# Reshaping a minibinder against CheW

Our target is CheW from Hyphomicrobiales, an adaptor protein of bacterial chemotaxis. The site is mostly β-strand with a short helical stretch, and it mixes hydrophobic side chains, acidic side chains and exposed backbone.

Here is the target: MSDVNTNHEEFIVFRVGEQEFCVEITSTREIRGWTPSTVLPHSPDYLLGVINLRGTILPIVDLAKRLGLHSEGPTERHVVIVVQVKDKMVGLLVNSVSDILEVKAEDLRDVPDLDNQASAEFFGRVVVLEERIICEVRLDRLVPDEVELAA

And here is our starting binder, 66 residues long: NFSFEETERLRERMRRVLRRAKRKFRRNGVSAVTFAQVYLRLFDLLERDRRAFETVLRELEEYVEQ

This is the structural model for those sequences.
Amino acid sequence: MSDVNTNHEEFIVFRVGEQEFCVEITSTREIRGWTPSTVLPHSPDYLLGVINLRGTILPIVDLAKRLGLHSEGPTERHVVIVVQVKDKMVGLLVNSVSDILEVKAEDLRDVPDLDNQASAEFFGRVVVLEERIICEVRLDRLVPDEVELAA
Amino acid sequence: NFSFEETERLRERMRRVLRRAKRKFRRNGVSAVTFAQVYLRLFDLLERDRRAFETVLRELEEYVEQ
Repeated sequence: MSDVNTNHEEFIVFRVGEQEFCVEITSTREIRGWTPSTVLPHSPDYLLGVINLRGTILPIVDLAKRLGLHSEGPTERHVVIVVQVKDKMVGLLVNSVSDILEVKAEDLRDVPDLDNQASAEFFGRVVVLEERIICEVRLDRLVPDEVELAA
Repeated sequence: NFSFEETERLRERMRRVLRRAKRKFRRNGVSAVTFAQVYLRLFDLLERDRRAFETVLRELEEYVEQ
């Protein structure tokens, strides 16, 4: 099958603190405003809690904390991006959604070889446009399998 | 898959309409969150319900041209 005509990928661009990150739109199911979550005992500090999304228990990740960035905690201005990670859904708490970008394959670059950075495991490719550099978040690395909750 | 070429054609049409909608939404002060929700709805419909997709896309095209 020749897929040369699919040379664009769409990304949702969002802000965590002062930095921009992105995820593929095909991994995104929903974008909603933040609402309080139910805190689970003995959960990691980056897991704010869970919400009931139409009968599904959705864990909410404080993405700033998960990425090792400064977190002010959730406010009503925050946004939750619901993403699909394999067979599970996760809500990512971010400061705002700033854009939807169509990105050509030539503008997607592998992460530079920056070994030993603390949060490097969470980043995939980099979108390079003019003077914007936007890091793709690796969704599969955000929540360890053993921390995921039974629904 | 017999629908691959049709899906890509519809996706290309969707992208064209959404670029225009993005510009109009910005001029009218509509938030990026709202635009992203529209984008996501169209992507979801393209996967699940092609008839509904075409109806919603056509309505968006008409809105953009006003």

The binder's first helix supplies charge: R15 pairs with target E10, R19 with target E102, and K22 and R26 with target D99. Its second helix supplies most of the packing, against target residues including I25, I31, V97 and I100.

Every structure and binding effect we discuss is computed, not measured. Each mutant is compared with its parent, the best design so far, and substitutions always refer to the binder.

## 1. K22R+A36V

For K22R+A36V, we compute weaker binding. In the parent, K22 forms a salt bridge with target D99 and a hydrogen bond to the backbone of target I100, while A36 rests against I100. Larger side chains may crowd this spot, but the mutant cannot be placed reliably, so we keep the parent.

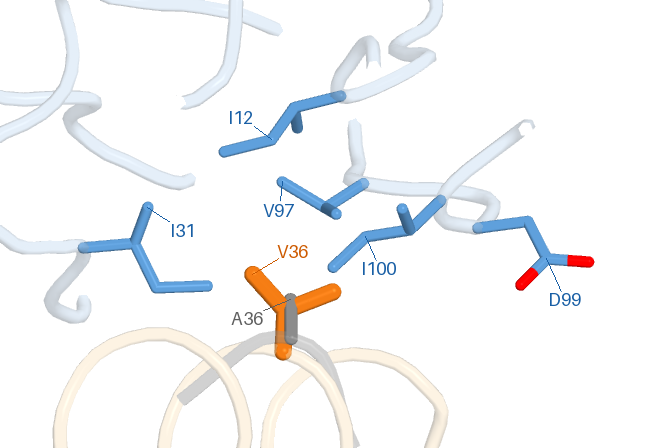
A36V beside target I31, V97, D99 and I100, with the old side chain gray, the new one orange and target residues blue. In every panel, a dashed line is a polar contact in that particular model; the text goes by what most predictions agree on, which may be fewer bonds.

## 2. F4S+K22Y+L40I

The F4S+K22Y+L40I mutant is predicted to bind far less tightly than the parent. F4 has no lasting contact, but L40 nestles among target I12, I25, T28, E30 and I31. No dependable binding mode emerges; losing the lysine's charge or reshaping the leucine could each be responsible.

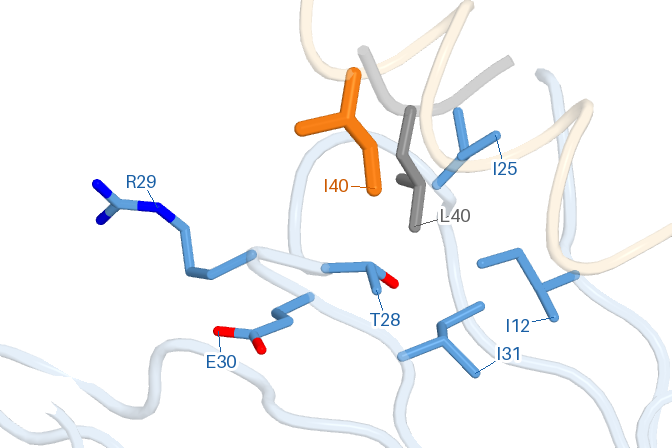
L40I among target I12, I25, T28, E30 and I31.

## 3. R15K+A32K+A36F

If we introduce R15K+A32K+A36F, we expect much looser binding. The parent's R15 pairs with target E10, and A32 and A36 lie against target V97, S98 and I100. Perhaps lysine and phenylalanine are too bulky to replace those alanines, though we have no trustworthy complex to check.

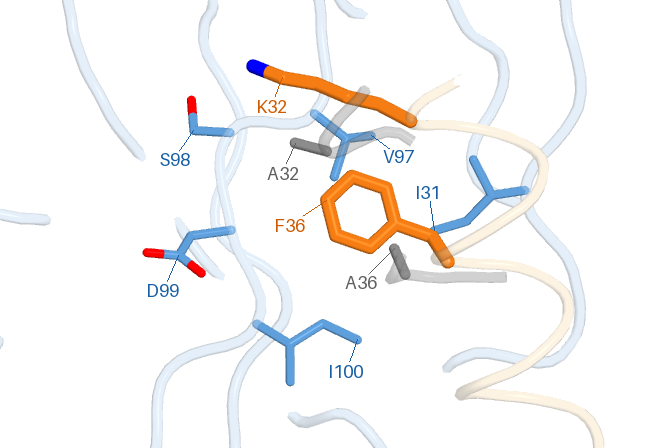
A36F and A32K near target V97, S98, D99 and I100.

## 4. V33M+F43Y

V33M+F43Y strengthens predicted binding, and this mutant becomes the parent. V33 touched target V97; the longer, flexible methionine reaches target I31, R32 and V79 instead. F43 lay against target I25 and T26; tyrosine keeps I25 and hydrogen-bonds to target E10. Either substitution could supply the gain.

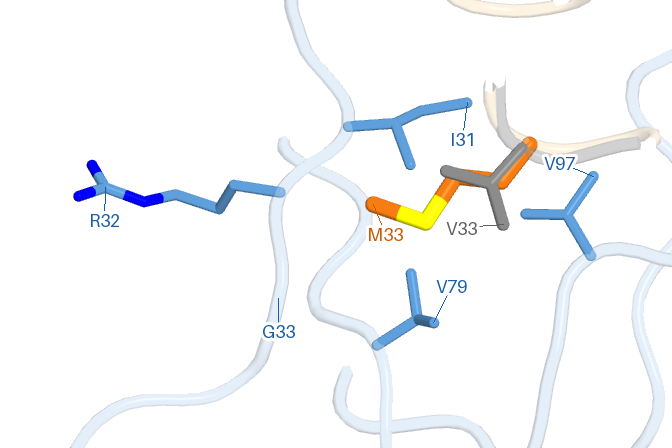
V33M with target I31, R32, V79 and V97.

## 5. R19F+M33S+Y43H

Now we change the binder by R19F+M33S+Y43H. What follows is a large predicted impairment, with no reliable placement. Phenylalanine cannot keep R19's salt bridge to target E102, serine is probably too short for M33's patch, and histidine may miss Y43's bond to target E10.

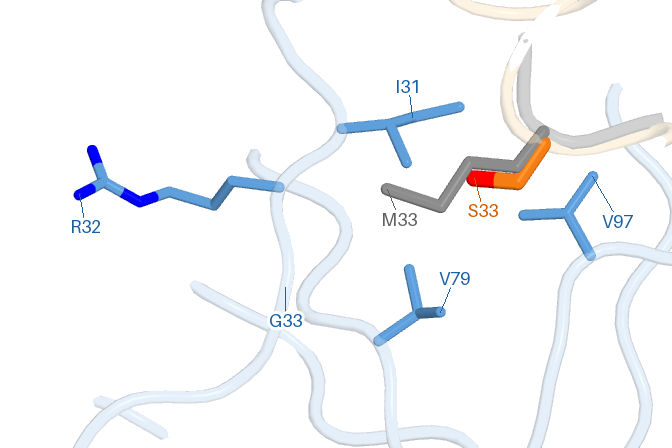
M33S with target I31, R32 and V79.

## 6. D44H+A52E

Against CheW, D44H+A52E makes for a better predicted binder, and we carry both forward. D44 had no stable contact, whereas histidine hydrogen-bonds to the backbone of target T28. Position 52, on the third helix, stays off the interface. That points toward the histidine, although we have not isolated it.

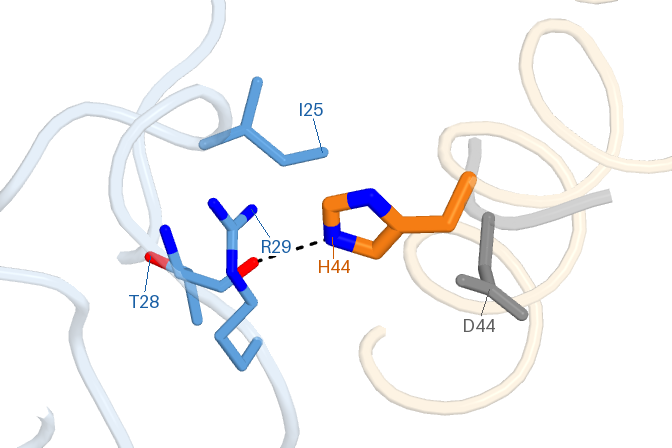
D44H near target I25, T28 and R29.

## 7. M33Y+L40Q

For M33Y+L40Q, computed binding is weaker. Tyrosine keeps methionine's partners, adds target V97 and bonds to the backbone of target G33. Glutamine bonds to the backbone of target T28 and R29, but gives up leucine's packing on target I25 and I31. The new hydrogen bonds may not repay that lost hydrophobic contact.

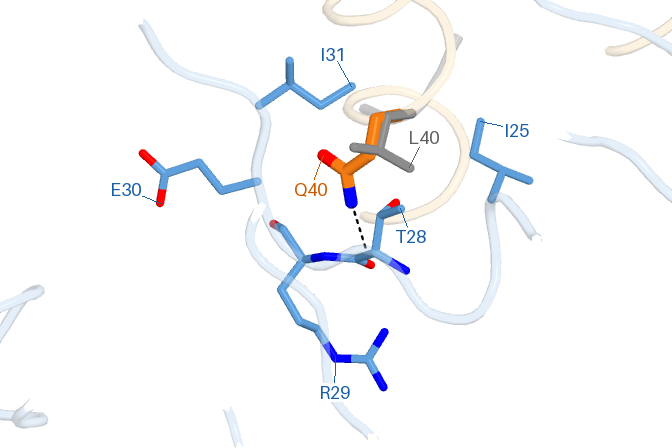
L40Q among target I25, T28, R29 and I31.

## 8. R16P+K22R

The R16P+K22R mutant binds far less tightly in the prediction. Arginine preserves the salt bridge to target D99 but loses lysine's hydrogen bond to the target I100 backbone. Position 16 has no regular partner before or after, yet proline may distort the first helix, so we have two suspects.

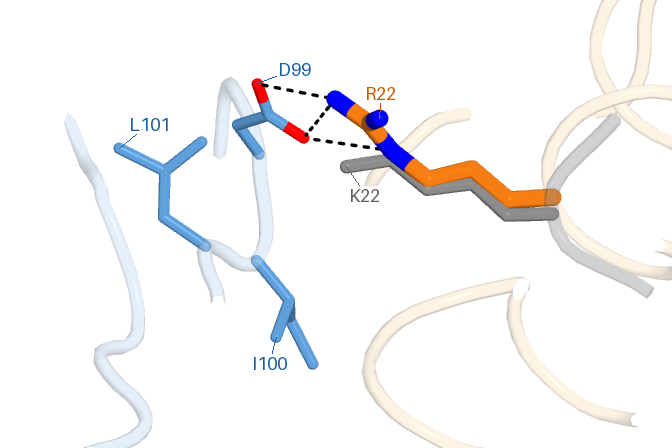
K22R beside target D99, I100 and L101.

## 9. L18M+F35H+L60V

If we introduce L18M+F35H+L60V, we see tighter modelled binding, and we have a new parent. None of these positions held a steady contact just beforehand, and afterward H35 only grazes target I100. Binder R48 also loses its close approach to the like-charged target R29. That might help, but the contacts do not really explain the gain.

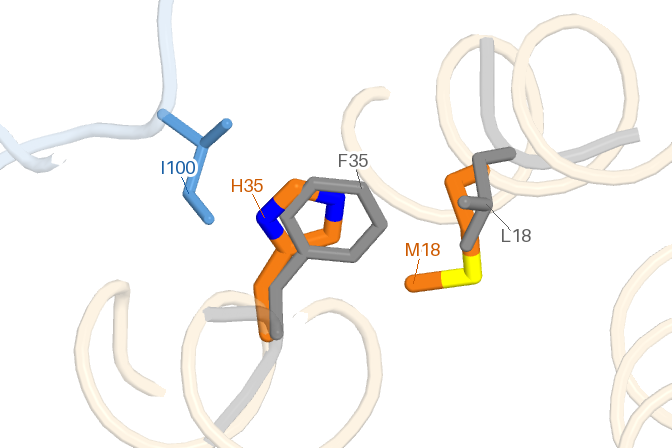
F35H and L18M, shown with target I100.

## 10. E8R+R15L+R48N

E8R+R15L+R48N leaves predicted binding about as it is, so the parent stays. R8 settles against target T6, which E8 only brushed, and position 48 remains unengaged. L15 still touches target E102 but loses the salt bridge to target E10. Binder R11 picks up that bridge, which may compensate.

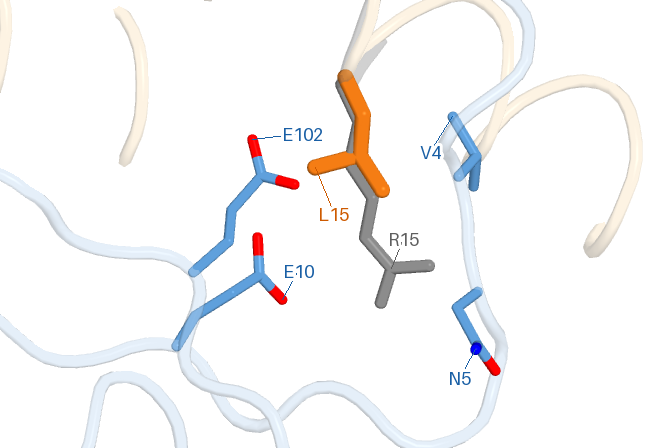
R15L near target N5, E10 and E102.

## 11. R9I+Y43F

We change the binder by R9I+Y43F. The computed result is essentially no net effect, and neither is kept. Position 9 stays clear of the target, and either ring at 43 lies against target I25 and T26. In this parent, Y43 no longer bonds to target E10, so its hydroxyl looks dispensable.

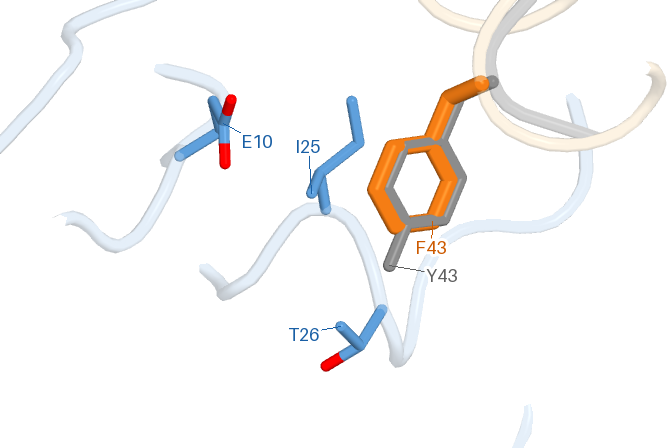
Y43F with target E10, I25 and T26.

## 12. E12L+L40S

E12L+L40S makes for a far worse predicted binder. L12 gains a contact with target N5, but of L40's partners, the small serine retains only target I25. Binder H44 also loses its bond to target T28. The likely cause is an underfilled hydrophobic patch.

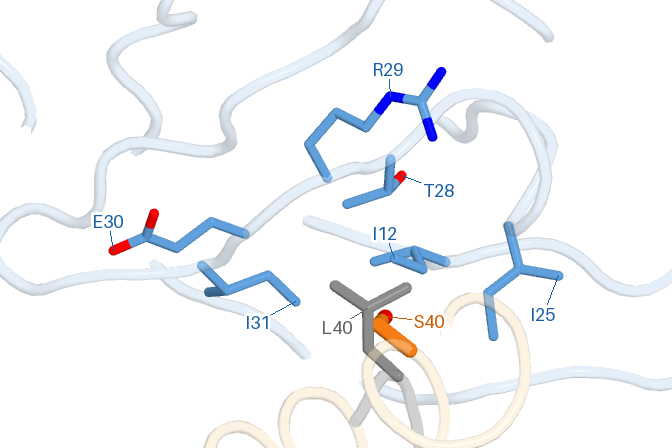
L40S among target I25, T28, R29, E30 and I31.

## 13. K22R+M33V+A36V

For K22R+M33V+A36V, we compute much weaker binding. Arginine again keeps target D99 but loses the backbone bond, and V33 holds target I31 while losing R32 and V79. V36 touches more than alanine did, adding target I12, I31, V97 and D99, but binder A32 leaves target S98. Those added contacts could reflect crowding.

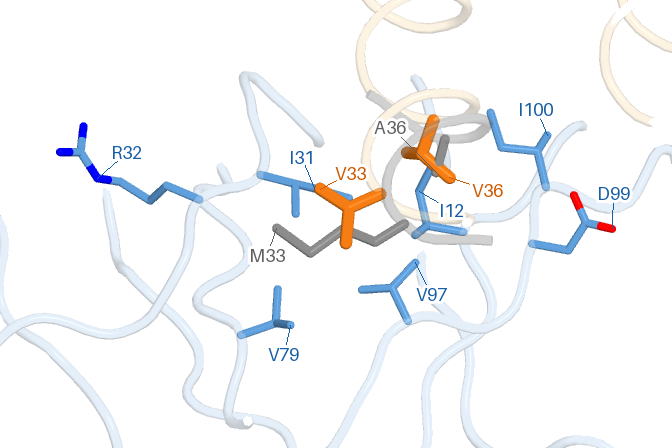
A36V and M33V with target I12, I31, R32, V79, V97 and I100.

## 14. A32E+Y39M+L40Y

The A32E+Y39M+L40Y mutant is expected to bind far less tightly, and its position on CheW is uncertain. Methionine cannot reproduce Y39's hydrogen bond to target E10, and tyrosine may overfill L40's place. Replacing A32, which rests on target S98, could also bring negative charge near target D99.

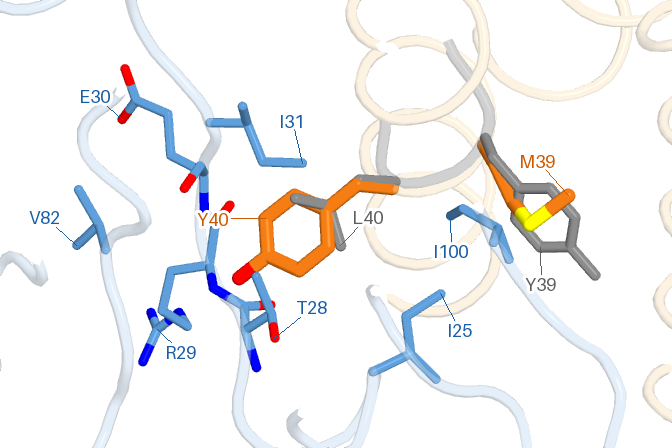
L40Y and Y39M laid onto the parent's pose, with target I25, I31, V82 and I100.

## 15. K22L+H44F

If we introduce K22L+H44F, we predict much looser binding. Neither new side chain can make the old polar links to target D99, I100 and T28, and the binder sits differently. L22 skims target N116, while F44 meets target R109, P112, V126, V128 and I133. Those polar links may help set the binder's position.

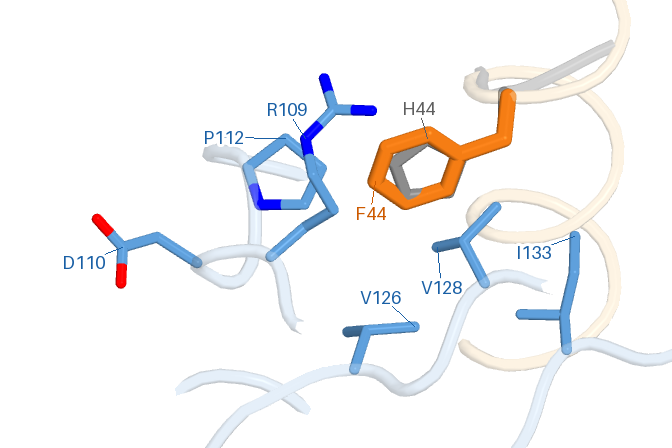
H44F with the parent laid onto the new pose, near target R109, P112, V126, V128 and I133.

## 16. E8R+E12R+R15L

E8R+E12R+R15L greatly weakens predicted binding. Neither new arginine finds a lasting partner, and L15 only brushes target E10 and E102, although binder R11 again takes over the E10 salt bridge. E8R+R15L was tolerated alongside R48N, so suspicion falls on E12R in this combination, but the contacts hardly explain so large a drop.

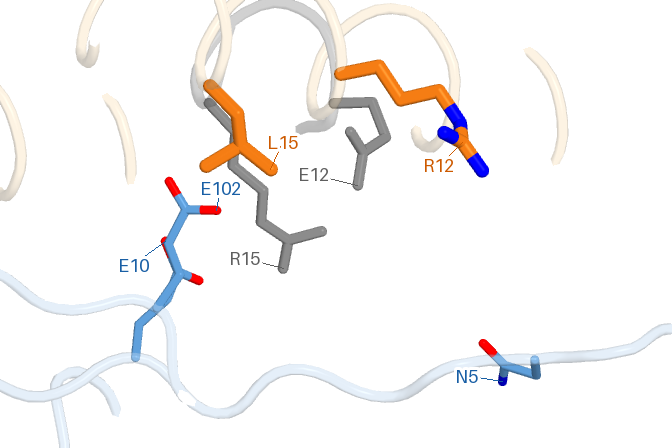
R15L and E12R near target N5, E10 and E102.

## What CheW wants from a binder

Our best design is mutant 9, predicted to bind far better than the start, with a confidently modelled interface. It carries L18M+V33M+F35H+F43Y+D44H+A52E+L60V.

Here is its sequence: NFSFEETERLRERMRRVMRRAKRKFRRNGVSAMTHAQVYLRLYHLLERDRREFETVLREVEEYVEQ

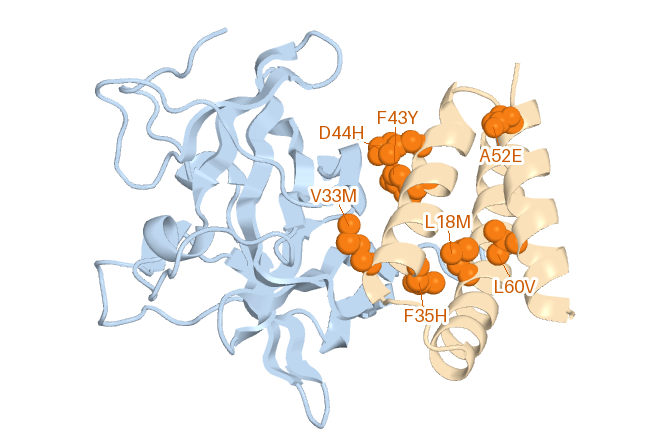
The final complex, with the target pale blue, the binder pale orange and side chains that differ from the start as orange spheres.

Because substitutions came in groups, our lessons about single positions are inferences. On the binder's second helix, the predictions favor leucine at 40 against target I25 and I31, methionine at 33 reaching target V79, and small alanines at 32 and 36. Tyrosine or phenylalanine serves at 43. Around this packing, they favor hydrogen bonds from Y39 to target E10, and from Q37 and H44 to the target backbone at I31 and T28.

On the first helix, they favor positive charges facing the target's acids. Lysine at 22 engages both target D99 and the I100 backbone, R19 meets target E102, and R15 meets target E10, though R11 can sometimes stand in.

And what should we avoid? Every mutant that replaces K22 or L40, or enlarges A32 or A36, is predicted to bind worse, even when it gains contacts. Proline within the first helix is suspect too. The predictions favor keeping that lysine, leucine and pair of alanines, and making changes around them.